# Nanobody mutants against phosphoribosyl-AMP cyclohydrolase

Target, phosphoribosyl-AMP cyclohydrolase from Actinomycetota: MALDPELTAQLKRNDDGLFAAVAQERSTGQVLMVAWMDDAALERTLATRRATYYSRSRQEYWVKGETSGHTQYVHDARLDCDGDTILLVVDQVGAACHTGNHSCFDTPSLSFEIDDGQTREEQAQARPGAAGAASS

Starting nanobody, numbered sequentially along the chain: EVQLVESGGGLVKPGGSLRLSCAASGFTVGDDSMAWFRQAPGKEREFVSKIRKYGYISYADSVKGRFTISRDNAKNSLYLQMNSLRAEDTAVYYCARDDFTTDSFTYIWGQGTLVTVSS

All structures and binding effects here are computed rather than measured, and may be mistaken.

## R to W at position 52

Binder R52, in CDR2, forms a salt bridge with target D38, hydrogen-bonds to the target D16 backbone and lies against target Y54. Replacing it with W is a large predicted regression from the starting design, which remains the current lead. The mutant cannot be placed reliably on the target. The bulky, neutral indole probably cannot replace arginine at this acidic site.

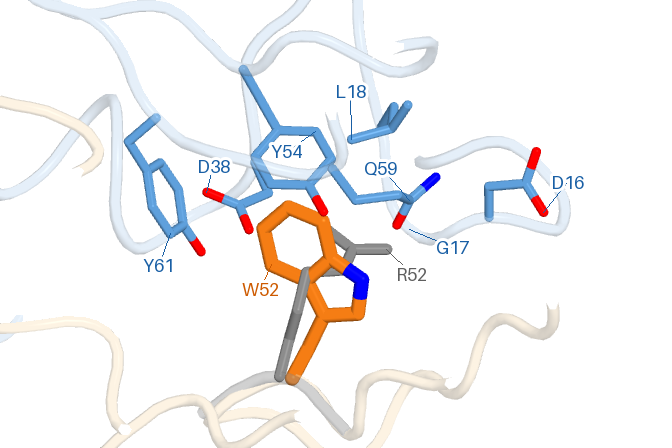
R to W at position 52, overlaid on the earlier pose, with the old side chain gray, the new one orange and target residues, including D16, D38 and Y54, blue. Here and below, any dashes link polar atoms that lie close in one sampled model; a bond that most other predictions lack is treated as absent in the text.

## K to D at position 53

Binder K53, in CDR2, forms a salt bridge with E43 on a target helix. Judged against the current lead, D confers greatly diminished predicted binding and is not kept. No dependable binding mode emerges, plausibly because charge reversal turns attraction into repulsion.

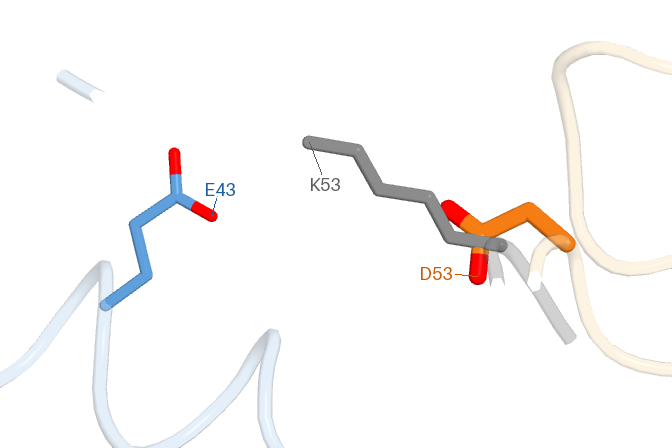
K to D at position 53, with target E43.

## S to M at position 33

Binder S33, in CDR1, only grazes target Y61. The sequence containing M is predicted to bind about as tightly as the current lead, so S stays. M33 rests against target Y61, and binder K53 and F100 reach target A40, but binder D98 and F105 lose contact with target Y61 and W62, respectively. These shifts may cancel.

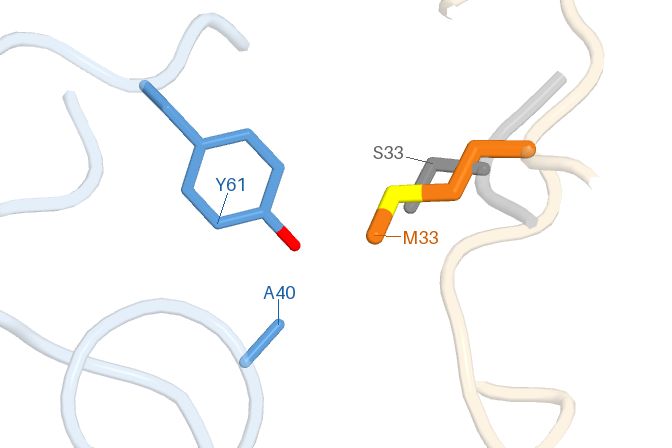
S to M at position 33, with target A40 and Y61.

## Y to K at position 107

Binder Y107, in CDR3, hydrogen-bonds to the target Q59 backbone and lies against target E60. With K here, the binder is expected to bind more readily, and this mutant becomes the current lead. K107 loses the hydrogen bond but stays beside E60, where a positive charge is probably favorable. Binder F100 gains contact with target A40, and binder D103 gains a backbone hydrogen bond to target R44.

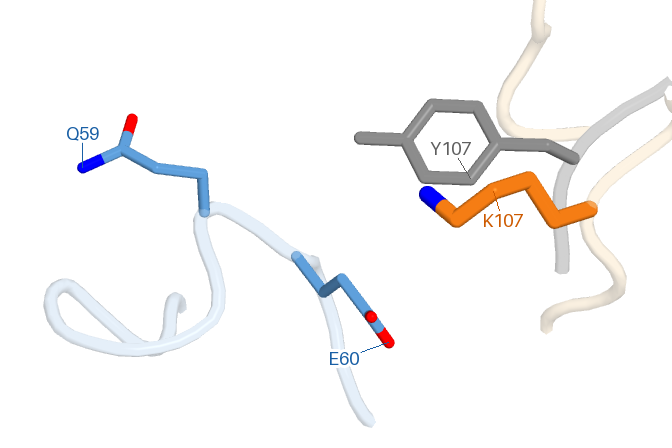
Y to K at position 107, with target Q59 and E60.

## R to V at position 52, D to F at 98, T to E at 101 and K to F at 107

Binder R52 pairs with target D38, and binder K107 contacts target E60. In CDR3, D98 and T101 only brush target Y61 and R44, respectively. Together, the mutations give a large predicted regression from the current lead and are dropped. The complex cannot be modelled with confidence. Losing R52 may suffice to explain this, although no mutation is isolated.

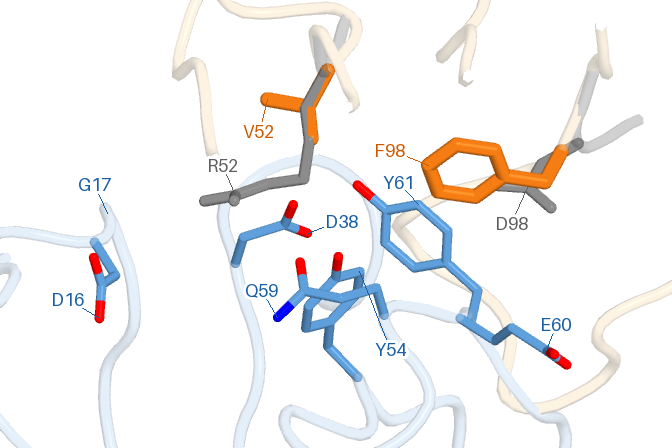
R to V at position 52 and D to F at 98, overlaid on the earlier pose, with target D16, D38, Y54 and Y61.

## S to G at position 104

Binder S104, in CDR3, hydrogen-bonds to E66 in a target loop. Relative to the current lead, G confers essentially no change in predicted binding and is not adopted. The backbones of binder G104 and T101 now bond to target R44, while those of F100 and D103 let go. The loop appears able to trade polar contacts at little cost.

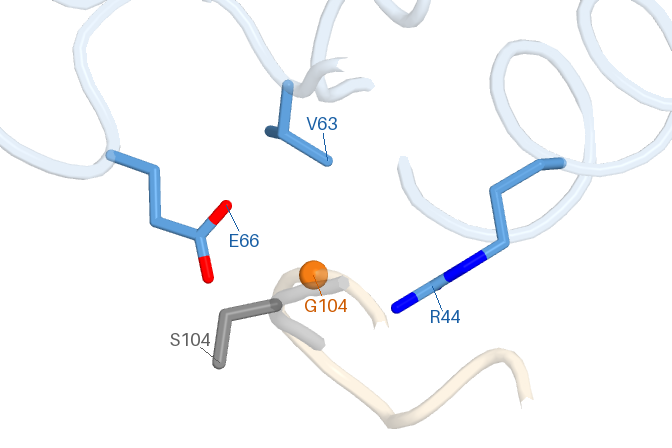
S to G at position 104, with target R44, V63 and E66.

## F to L at position 100

Binder F100, in CDR3, sits against target A40 and Y61, with its backbone bonded to target R44. The sequence containing L binds with roughly unchanged tightness in the prediction, and F stays. L100 keeps only the Y61 contact, suggesting that a smaller hydrophobic side chain is adequate.

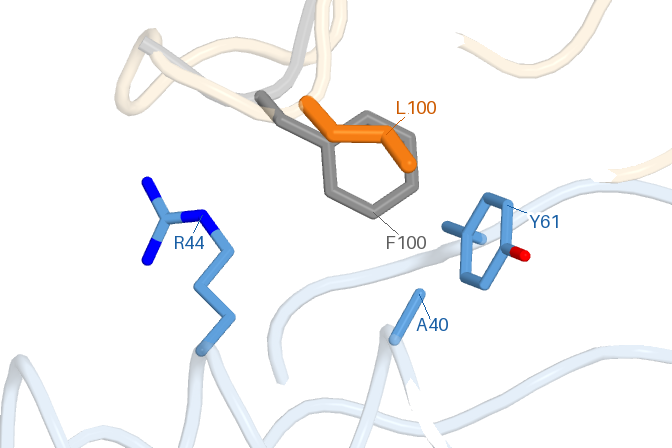
F to L at position 100, with target A40, R44 and Y61.

## F to V at position 105

Binder F105, in CDR3, spans target R44, T52, Y61 and V63. Carrying V, the binder is predicted to engage the target more readily, making this the current lead. V105 retains only R44 and Y61, and binder Y54 loses its packing against target E43. The contacts do not explain the gain, though a compact side chain may let the loop settle with less strain.

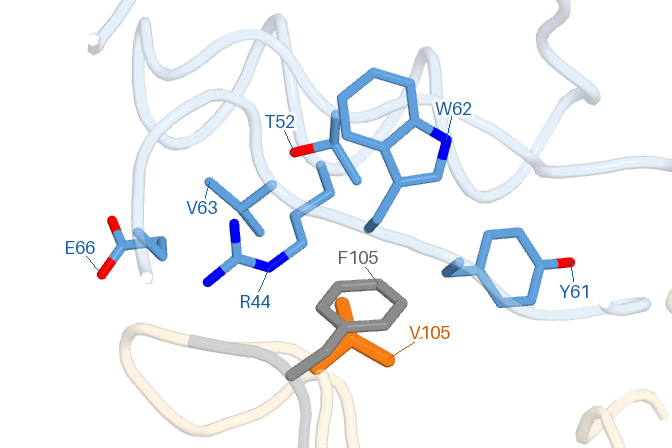
F to V at position 105, with target R44, T52, Y61 and V63.

## R to Q at position 52, Y to R at 54, F to P at 100 and S to R at 104

In CDR2, R52 pairs with target D38 and Y54 contacts target D39. In CDR3, F100 meets target A40 and Y61, while S104 skims target R44, V63 and E66. The mutant is a steep computed regression from the current lead and is set aside. Its position on the target is uncertain. Loss of the R52 charge is a likely contributor, and proline may distort CDR3, but the effects cannot be separated.

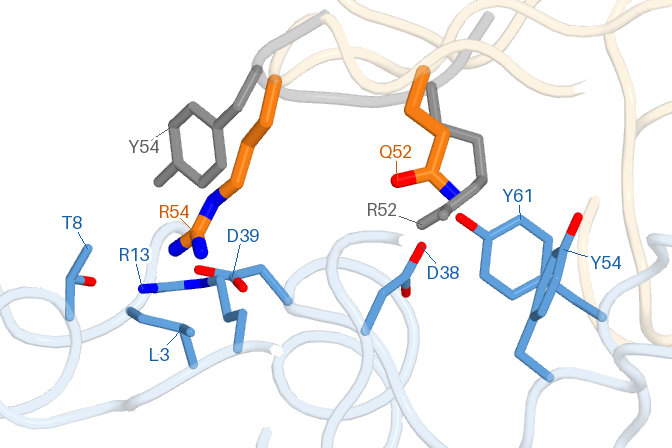
R to Q at position 52 and Y to R at 54, overlaid on the earlier pose, with target R13, D38, D39 and Y54.

## R to Y at position 52

This mutation changes only binder R52, which engages target D16, D38 and Y54. Against the current lead, Y confers much weaker predicted binding, so R stays. No reliable arrangement of the complex is found. As with W, an aromatic ring seems a poor substitute for a charged hydrogen-bond donor.

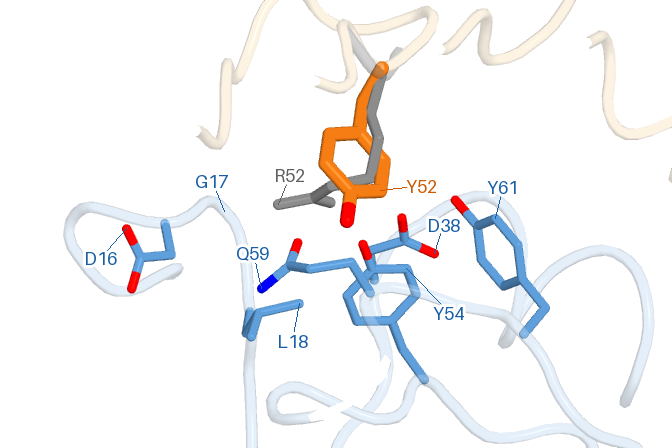
R to Y at position 52, overlaid on the earlier pose, with target D16, D38 and Y54.

## S to Q at position 58

Binder S58, in CDR2, hydrogen-bonds to target Q59. The sequence containing Q is expected to bind about as tightly as the current lead and is not retained. Q58 leans against Q59 without that bond. Binder V105 gains a backbone hydrogen bond to target E66, while CDR3 loses some contact with target A40 and R44, apparently an even exchange.

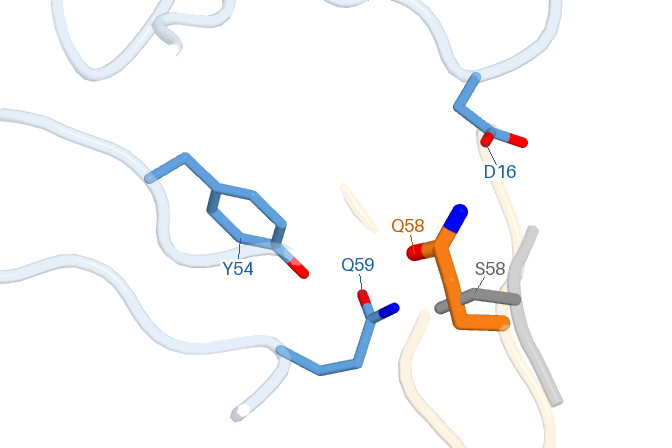
S to Q at position 58, with target D16, Y54 and Q59.

## S to P at position 33

Binder S33 still makes only marginal contact with target Y61. With P in its place, the binder is predicted to bind much as before, and the current lead stands. P33 fits against Y61, as M did, so extra nonpolar contact here seems to bring little benefit.

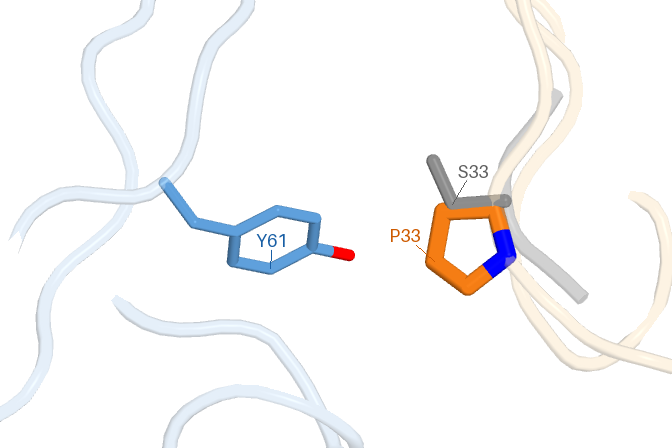
S to P at position 33, with target Y61.

## R to T at position 52

A short polar residue replaces binder R52, the partner of target D16, D38 and Y54. The result is a large predicted regression from the current lead, and T is discarded. T52 scarcely reaches target D38 and Y61. Binder K50 takes up a salt bridge with D38, but both it and binder S58 lose their hydrogen bonds to target Q59. A neighboring charge apparently cannot reproduce the reach and bonding geometry of arginine.

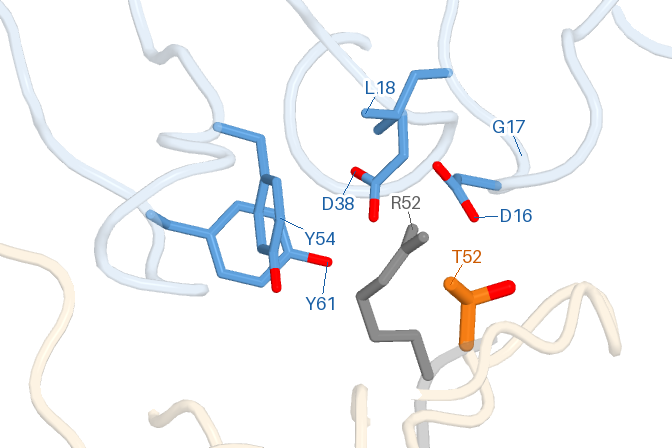
R to T at position 52, with target D16, D38, Y54 and Y61.

## K to N at position 50, I to T at 57, D to Y at 98 and D to R at 103

In CDR2, K50 hydrogen-bonds to the target Q59 backbone and I57 has no persistent contact. In CDR3, D98 touches target Y61 and the D103 backbone bonds to target R44. Judged against the current lead, the combination confers improved predicted binding, and all four mutations are carried forward.

Binder N50 hydrogen-bonds to target Y54, and T57 just brushes target D16. Binder Y98 lies against target Y61 and takes over the bond to the Q59 backbone. Binder R103 keeps the R44 backbone bond and reaches target E66. Elsewhere, binder S33 bonds to target Y61 and binder Y54 meets target T8. Aromatic packing and a positive charge near E66 may both help, but no single mutation can be credited.

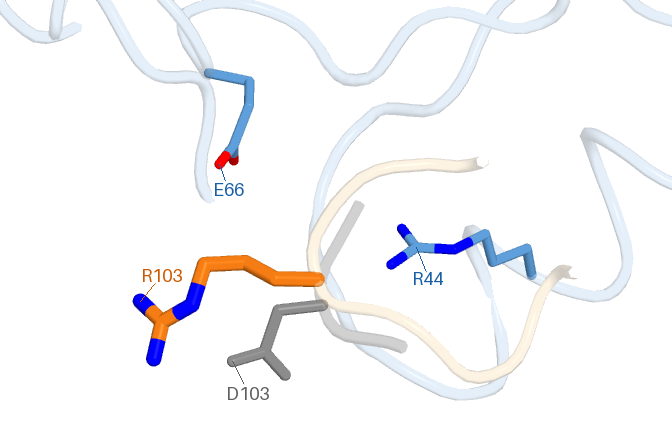
D to R at position 103, with target R44 and E66.

## F to Y at position 100

Binder F100 now contacts target A40, R44 and Y61, with its backbone bonded to R44. The sequence containing Y is predicted to bind more loosely than the current lead, so F stays. Y100 keeps these contacts and adds a hydrogen bond to Y61, while binder S33 loses its packing there. Since L was tolerated earlier, the site may prefer nonpolar groups, with burial of the hydroxyl costing more than its bond returns.

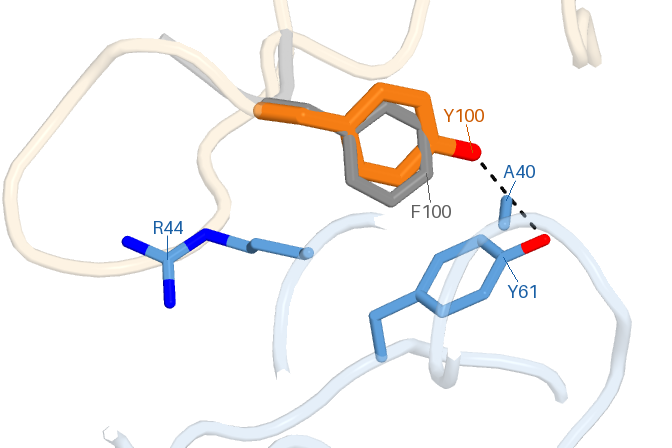
F to Y at position 100, with target A40, R44 and Y61.

## Y to R at position 56, F to L at 100, R to S at 103 and S to R at 104

Binder Y56, in CDR2, covers target loop residues R13, D15, D16 and G17. Binder F100 contacts target A40, R44 and Y61, while binder R103 and S104 meet target E66. With these mutations, the binder is expected to bind less readily, and the current lead is retained.

Binder R56 keeps the G17 contact but brings like charge near target R13. Binder L100 loses packing with A40 and R44, S103 loses E66, and R104 only grazes the target. Repulsion and reduced packing are plausible causes, though their shares are unresolved.

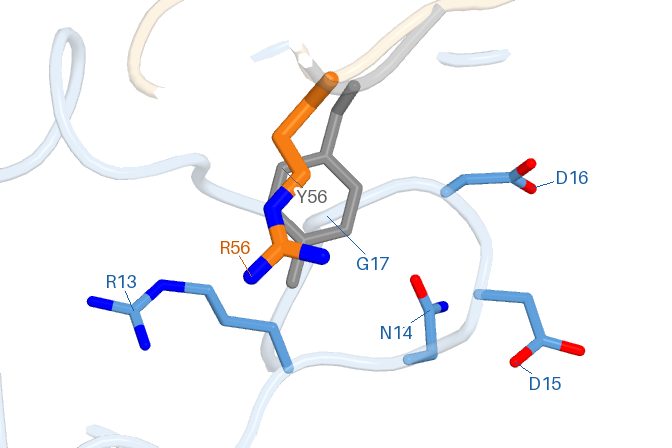
Y to R at position 56, with target R13, D15, D16 and G17.

## R to N at position 52, T to P at 102, R to D at 103 and S to Y at 104

Binder R52 pairs with target D38, the binder T102 and R103 backbones bond to target R44, and R103 and S104 touch target E66. This mutant is a large predicted regression from the current lead and is not kept. It yields no trustworthy model of the complex. The result matches every other replacement of R52, although proline in CDR3 and an acid near E66 could also contribute.

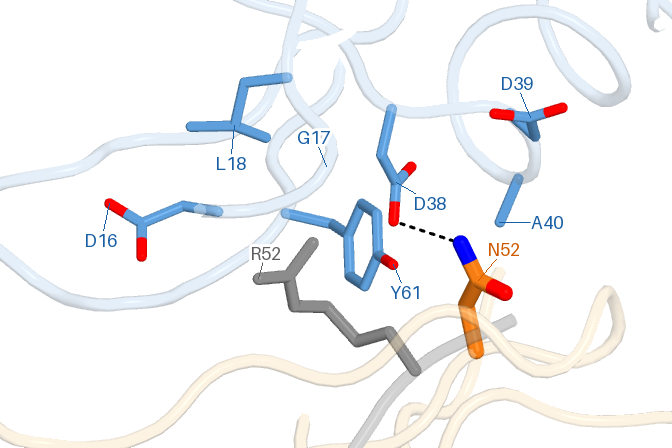
R to N at position 52, with target D16, D38 and Y61.

## Final design and the target's preferences

The best design combines K to N at position 50, I to T at 57, D to Y at 98, D to R at 103, F to V at 105 and Y to K at 107. Its predicted binding is far better than that of the start, and its interface is modelled with confidence.

Final sequence: EVQLVESGGGLVKPGGSLRLSCAASGFTVGDDSMAWFRQAPGKEREFVSNIRKYGYTSYADSVKGRFTISRDNAKNSLYLQMNSLRAEDTAVYYCARYDFTTRSVTKIWGQGTLVTVSS

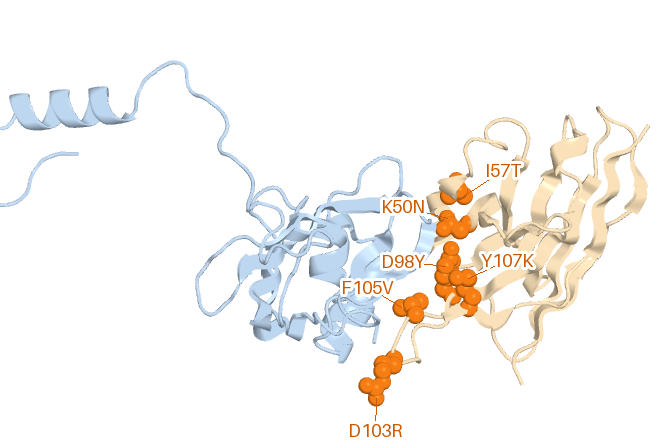
The final complex, with the target pale blue, the binder pale orange and side chains that differ from the start as orange spheres.

The predictions favor, above all, positive CDR2 residues facing the target's acids: R52 at target D38 and the D16 backbone, and K53 at target E43. Around them, the best model places binder Y54 against target T8 and D39, and binder Y56 over the target loop from R13 to G17. Small polar binder residues S33, N50 and S58 bond to target Y61, Y54 and Q59, respectively, and framework F47 also contacts Q59.

In CDR3, the predictions favor a nonpolar residue at 100 and compact V at 105, which join Y98 around target Y61. The binder backbone at 100, 102 and 103 holds target R44, while R103 lies against target E66 and K107 forms a salt bridge with target E60. Support for N50, T57, Y98 and R103 applies only to the group.

The predictions disfavor replacing binder R52, placing an acid at 53 or adding a hydroxyl to F100, and, less certainly, putting a positive charge at 56 beside target R13. The single mutations tried at 33, 58 and 104 make little difference, so an added contact alone is a poor guide to predicted binding.